The target is a POTRA domain-containing protein from Alphaproteobacteria. Its site is a patch of beta strands and adjoining loops, and the binder is a 126-residue nanobody.

Target sequence: MKLFNWLLGVSFCFLNSYGEKMSYVPGTEDIPLMEGTSHITEEPNVFDASQGRVSISKVISSSQIREIESFYENSLVNLGWKGLSKNKYQRGNQLLDIKIDPMGEKTLITFELKESR

Starting nanobody: QVQLVESGGGPVEAGGSLRLSCAASGRISSNDVLAWFRQAPGKEREFLSVLFLAIDEASIADSVKGRFTMSRDPAKITVYLQMNGLKPEDTAVYYCAAVDLFSIPVSPNADSFDDWGQGTQVTVSS

The predicted pose of the binder on its target:
């Protein structure tokens, strides 16, 4: 179990002192997972590109697009991310792109985390 | 690649039911996404449903919600489309499709899917 895995107030997944499991996007230390979201993969797809490392994680949600956008607008700002444009955030050398793709009644959410070299 | 074979099509009267099957084989992993599409004469392929193998979770298009259900056989990679309350406008060739979840982009667009079956004809008479 890693130590407290969100840098600016994200709870660590350790010692069950609260009885609730803290959830985060797979492959990230502190990007929160919206309630009612299912992990599609346990591990991110990670690769090195010319501009730096790219990590891709995918989850599925029954929430509406606007609810998903609102959740991340609020939570990411509280974690020190700066909004660049709709569903795009920057924190230091990290860029986060959140792609939201409705697939019928459920929505696929793709987190693309880029870390520049 | 994933090989896909649809079956279960045929003629059916309006108001009736039909269950389509898609047998998937070849290189299949938990990262694969399986979907049903249909193509009516003179129209483009229409997304109907998707199943995420990794979590055994399906999603249905709004246009057929409440009438169509997607599921799979837990013992093998065979997916089903249960179609109830069929209407003449459901007449189409029904296709099973597959794509790796990490291919870009995964969307309800037919262009997002890499592997296709030959299709099975459903004809709904009035």
């Amino acid at each position: 179990m890693k130590l407290f895995n969100w840098l600016l107030g994200v709870s660590f997944c350790f010692l069950n002192s609260y009885g609730e499991k803290m959830s985060y996007v797979p492959g990230t230390e502190d990007i929160p997972l919206m309630e009612g979201t299912s992990h599609i993969t346990e591990e991110p797809n990670v690769f090195d590109a010319s501009q730096g490392r790219v990590s891709i994680s995918k989850v599925i949600s029954s929430s509406q697009i606007r609810e998903i956008e609102s959740f991340y607008e609020n939570s990411l700002v509280n974690l020190g991310w700066k909004g660049l444009s709709k569903n795009k955030y920057q924190r230091g050398n990290q860029l986060l792109d959140i792609k939201i793709d409705p697939m019928g009644e459920k929505t696929l959410i793709t987190f693309e985390l880029k870390e520049s070299r | 690649q994933v090989q896909l074979v649809e079956s279960g099509g045929g003629p059916v009267e309006a108001g009736g039911s039909l269950r389509l099957s898609c047998a998937a084989s070849g290189r299949i992993s938990s990262n694969d996404v399986l979907a049903w599409f249909r193509q009516a004469p003179g129209k483009e392929r229409e997304f109907l449903s998707v199943l995420f193998l990794a979590i055994d979770e399906a999603s249905i298009a709004d246009s057929v919600k409440g009438r169509f259900t997607m599921s799979r056989d837990p013992a093998k990679i065979t997916v089903y489309l249960q179609m109830n309350g069929l209407k003449p406008e459901d007449t189409a060739v029904y296709y099973c499709a597959a794509v790796d979840l990490f291919s870009i982009p995964v969307s309800p667009n037919a262009d997002s899917f890499d592997d296709w079956g030959q299709g099975t004809q459903v004809t709904v008479s009035s």

Numbering runs sequentially along each chain, with no antibody scheme. All structures and binding outcomes here are computed, not measured.

At the start, the nanobody meets the site through CDR2, CDR3 and nearby framework. Each step makes substitutions in the best nanobody so far, the incumbent, and is compared with it.

Does the S29D variant bind more tightly than the incumbent?

Prediction: No, about as tightly. Neither serine nor aspartate at this CDR1 position keeps in contact with the target.

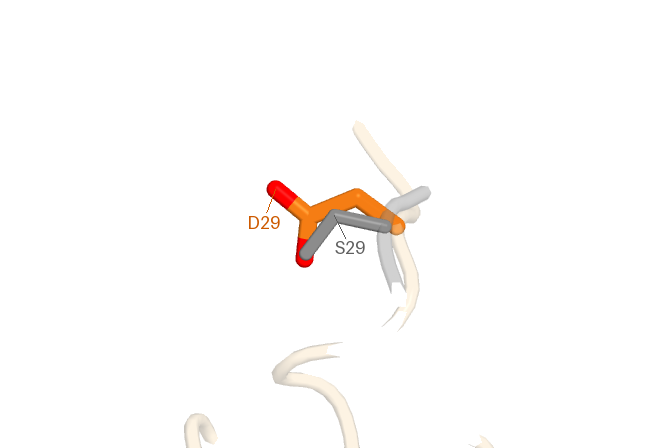
S29D, with the old side chain gray and the new one orange; target residues, blue in other close-ups, are too distant to appear. Only one of the repeated predictions is pictured each time, with dashes for its possible hydrogen bonds; the text goes by what most predictions agree on, which may be fewer bonds.

Does A54G/I55T/E57Y/S107E retain, exceed or fall short of the incumbent's binding?

Prediction: It falls far short. In the incumbent's CDR2, A54 and I55 rest against target I40 and E57 forms a salt bridge with target K106, while S107 in CDR3 grazes target M103. The variant cannot be placed reliably, so its contacts are unknown.

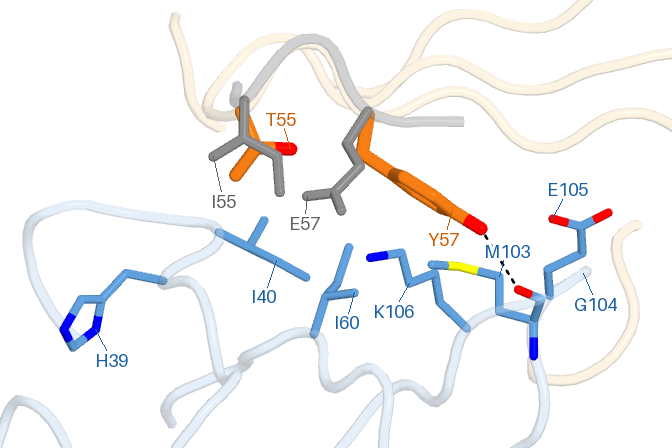
E57Y and I55T, near target I40, M103 and K106.

Should I55Q/A58P/L101K/V106I be considered a downgrade?

Prediction: Yes, a downgrade. Q55 in CDR2 and K101 in CDR3 gain hydrogen bonds to the backbone of target H39 and I40, respectively, and the binder's I106 adds contact with target M103. However, proline 58 loses a backbone hydrogen bond to target K106, and the binder's F102 leaves target I56 and K58. These losses may outweigh the gains.

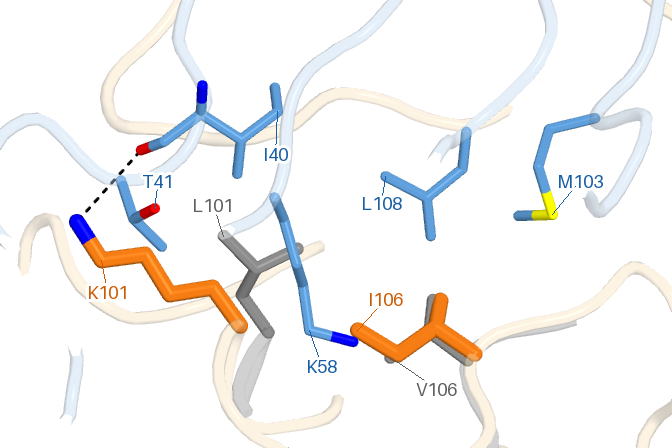
L101K and V106I, with target I40, T41, K58, M103 and L108.

Suppose S59G were present. Would the nanobody become a poorer binder?

Prediction: Yes, a much poorer one. S59 in CDR2 hydrogen-bonds to the backbone of target M103, E105 and K106. Glycine hardly reaches them, and the neighboring bond from binder A58 to target K106 also disappears. The small serine hydroxyl probably anchors this target loop.

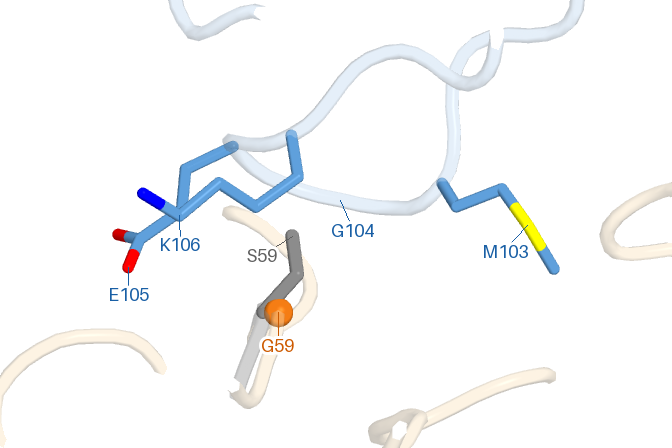
S59G beside target M103, G104, E105 and K106.

Does F52M/A54K/S59Q/V106Y hurt or help binding?

Prediction: It hurts badly, and no dependable bound arrangement emerges. The substitutions replace the S59 hydroxyl along with side chains that cover target I40, I60 and L108. Losing serine could be enough, but the effects cannot be separated.

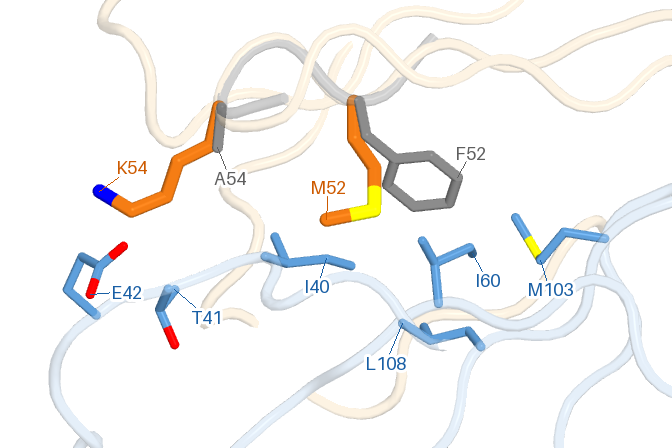
F52M and A54K overlaid on the incumbent's pose, near target I40, E42, I60 and L108.

Is P108A neutral as far as binding goes?

Prediction: No, it is beneficial, and this variant becomes the incumbent. The CDR3 proline only brushes target P102 and M103, whereas alanine settles against that methionine. The binder's V106 also reaches target M103, its S107 meets target D101, and its L101 gains a backbone hydrogen bond to target K58. Removing the rigid ring may let the loop seat better.

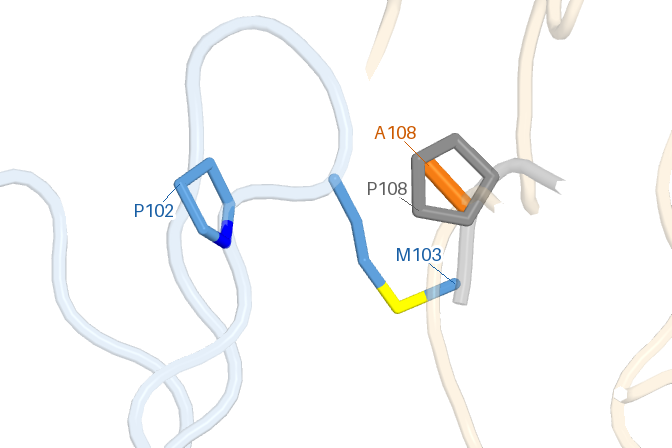
P108A next to target P102 and M103.

Does the I104N variant bind more tightly than the incumbent?

Prediction: Yes, more tightly, so I104N is carried forward with P108A. This CDR3 isoleucine lies against target I56, while asparagine only skims target K58. Elsewhere, binder F52 gains contact with target L108. A polar residue may suit this position, but the contacts do not clearly explain the gain.

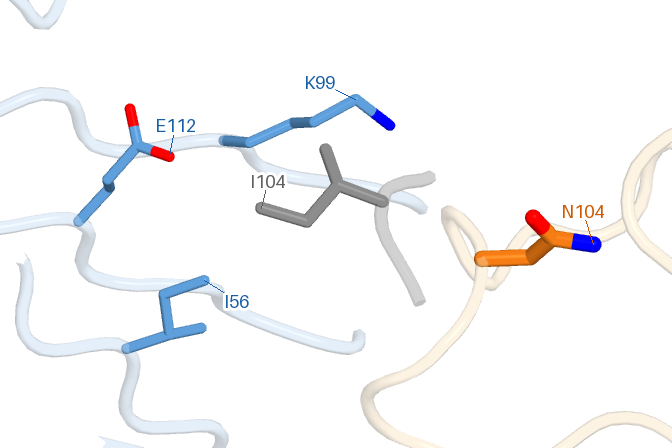
I104N, with target I56, K99 and E112.

Does D114S retain, exceed or fall short of the incumbent's binding?

Prediction: It retains it, and the incumbent stays. This CDR3 position has no lasting target contact with either side chain.

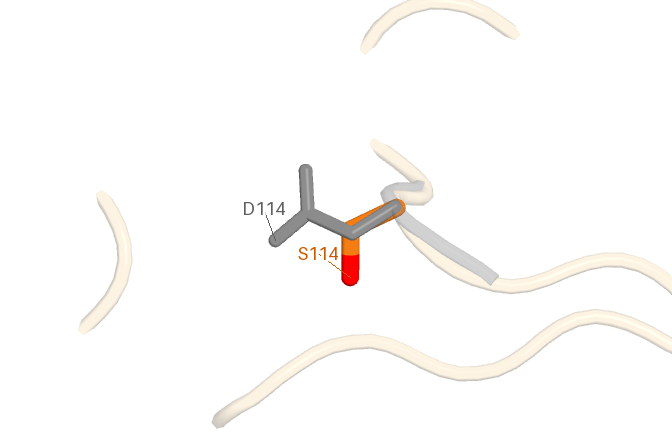
D114S, with no target residue near enough to show.

Would V33A/A54H/F102L/D111S count as a downgrade?

Prediction: No, an upgrade, and all four substitutions join the incumbent. Where alanine touches only target I40, H54 extends across target I40, T41 and E42. In CDR3, L102 gives up phenylalanine's contacts with target I56 and K58 but makes a backbone hydrogen bond to target N45. N31 in CDR1 now engages target T41 and E42, while binder positions 33 and 111 stay off the interface. Fuller coverage of this target loop plausibly helps, though no single substitution can take the credit.

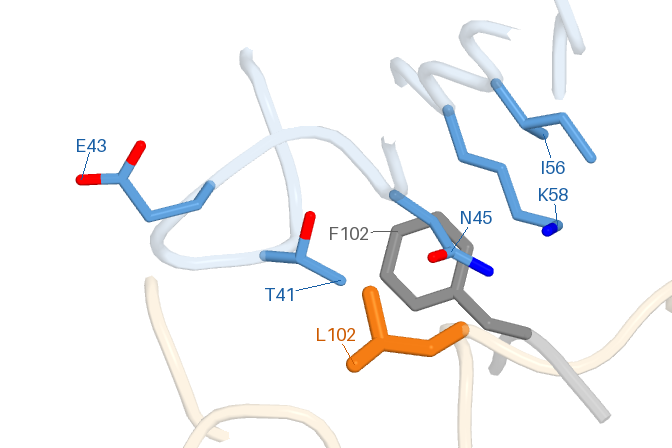
F102L among target T41, E43, N45, I56 and K58.

With N104D in place, would the nanobody be a poorer binder?

Prediction: No, about as good as before, so asparagine stays. N104 has only glancing contacts, and aspartate puts a negative charge near target E112. The position may be exposed enough for water to soften the repulsion.

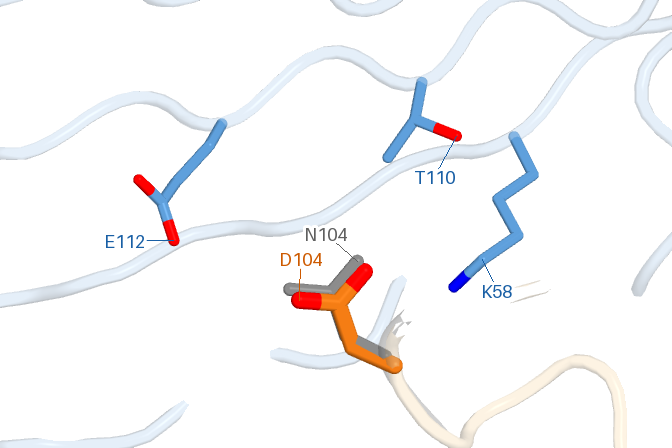
N104D near target K58, T110 and E112.

Does H54F/S59R/P105V/A108S help binding or hurt it?

Prediction: It hurts greatly, leaving no trustworthy model of the complex. In the incumbent, H54 spans target I40 to E42, P105 grazes target K99, and A108 meets target M103. Swapping the hydrogen-bonding S59 for bulky arginine is a likely cause, though it is not isolated here.

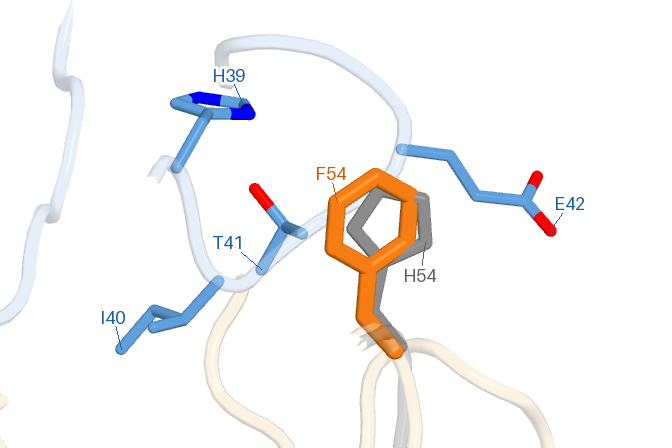
H54F overlaid on the incumbent's pose, beside target H39, I40, T41 and E42.

Is L101W/P105D/V106N/A108V a neutral change?

Prediction: No, it is strongly detrimental. Within CDR3, W101 reaches target M103 and L108, and N106 hydrogen-bonds to target K58, D101 and T110. Yet framework F47 loses target M103, and binder L102 and S103 lose their backbone bonds to target N45 and K58. Added bulk and polarity may push the loop out of position.

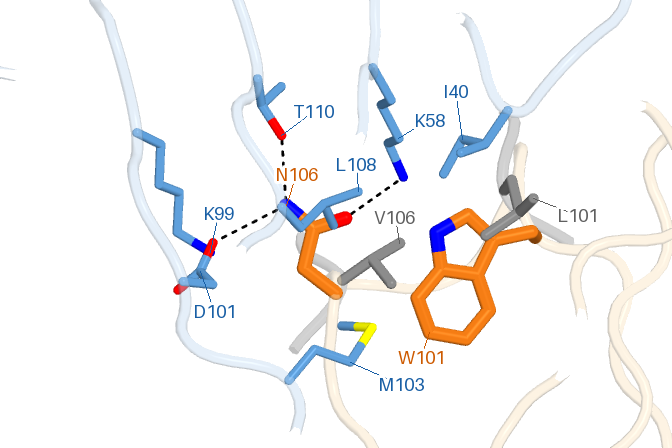
V106N and L101W among target I40, K58, D101, M103, L108 and T110.

Does the H54R variant hold the target more tightly than the incumbent does?

Prediction: No, just as tightly, so histidine stays. Arginine covers the same residues, adding a salt bridge to target E42 and hydrogen bonds to the backbone of target H39 and T41. The cost of ordering a long side chain, or binder A58's lost bond to target K106, may cancel these gains.

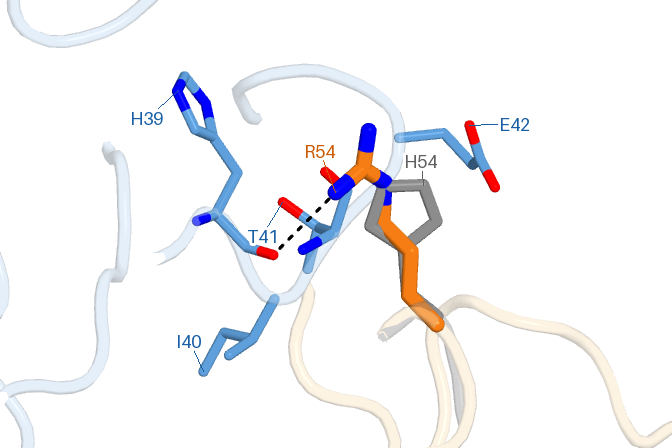
H54R alongside target H39, I40, T41 and E42.

Does S30K match, exceed or fall short of the incumbent's binding?

Prediction: It matches it and is not adopted. S30 in CDR1 hydrogen-bonds to target E42, while lysine simply leans against that glutamate without a salt bridge. The hydrogen bond appears dispensable.

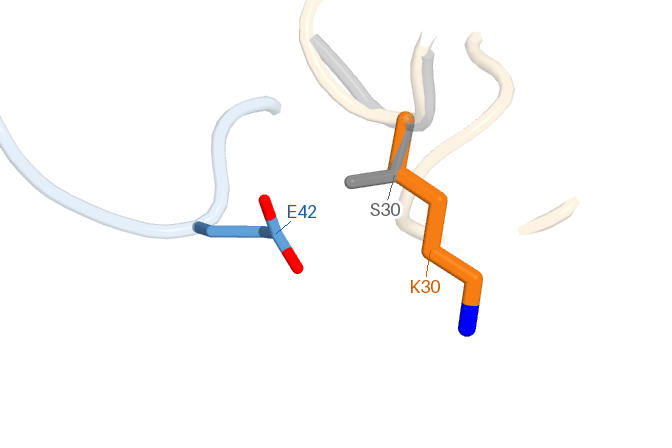
S30K beside target E42.

Should S107T be regarded as a downgrade?

Prediction: No, essentially a lateral move, and serine stays. S107 rests on target D101, whereas threonine only brushes target D101 and M103, suggesting that this contact contributes little.

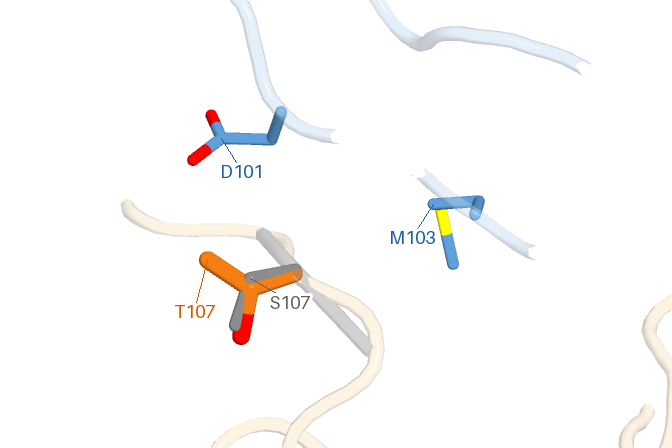
S107T, with target D101 and M103.

Suppose the nanobody carried H54G. Would it be a poorer binder?

Prediction: Yes, a poorer one. Glycine gives up histidine's contacts with target I40, T41 and E42, and binder N31 and A58 lose hydrogen bonds to the target. Some side chain seems necessary here.

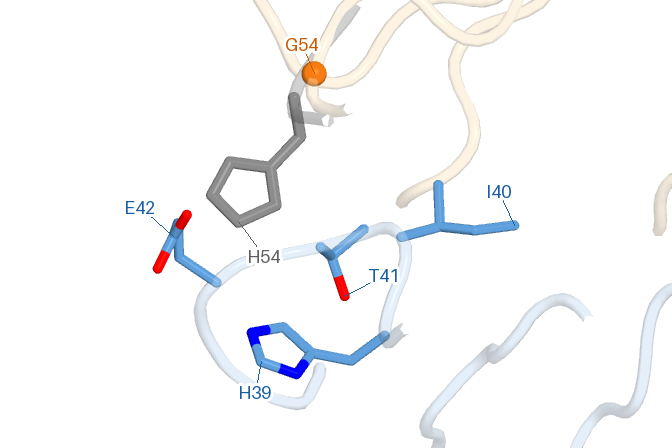
H54G opposite target H39, I40, T41 and E42.

Does H54A/S103T/N104S/A108S hurt or help binding?

Prediction: Neither, so the incumbent stands. Unlike glycine, A54 still touches target I40. A backbone bond to target K58 passes from binder position 103 to 104, and S108 only grazes target M103. Unless the substitutions offset one another, neither H54 nor A108 is essential.

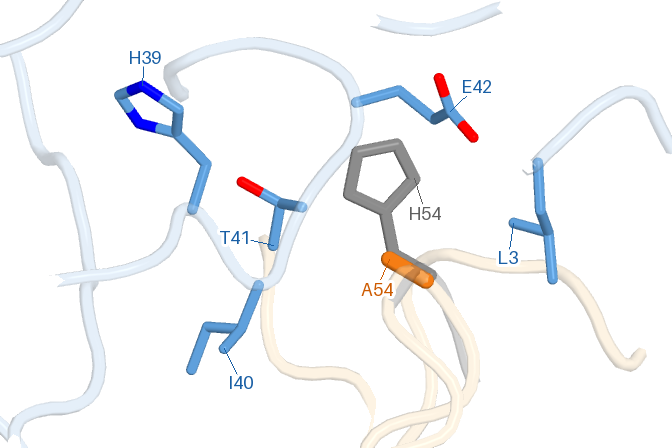
H54A, with target L3, H39, I40, T41 and E42.

The best design overall carries V33A/A54H/F102L/I104N/P108A/D111S. It is predicted to bind far better than the starting nanobody, with a confidently modelled interface.

Final nanobody: QVQLVESGGGPVEAGGSLRLSCAASGRISSNDALAWFRQAPGKEREFLSVLFLHIDEASIADSVKGRFTMSRDPAKITVYLQMNGLKPEDTAVYYCAAVDLLSNPVSANASSFDDWGQGTQVTVSS

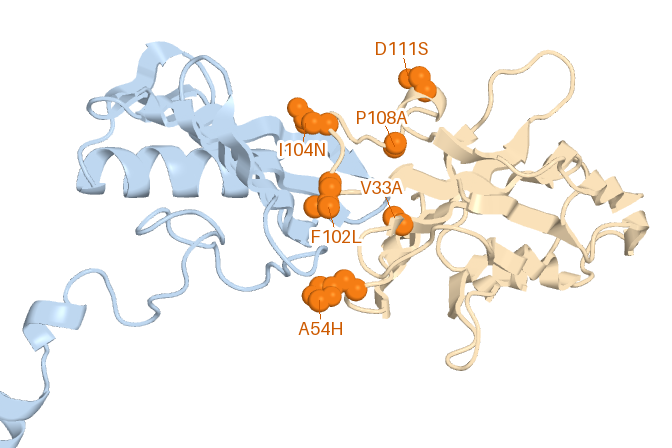
The final complex, with the target pale blue, the binder pale orange and side chains that differ from the start as orange spheres.

The predictions favor a binder that grips two target loops and covers the strands between them. The clearest requirement is serine at binder position 59, bonding to the backbone of target M103, E105 and K106. Around it, binder A58 and I60 supply backbone bonds, and binder E57 and K65 pair with target K106 and E105. The binder's nonpolar F47, V50, F52, L101 and V106 cover target M103, I40, I60 and L108, though their individual contributions are untested.

At binder position 54, the models favor a side chain that reaches target I40: histidine, arginine or, alongside other substitutions, alanine. In CDR3, they prefer a small residue over proline at 108 and a polar one over isoleucine at 104, with backbone bonds to target N45 and K58 intact. They argue against glycine at 54, replacing S59, and bundles of substitutions that add side-chain hydrogen bonds at the expense of existing backbone bonds and packing.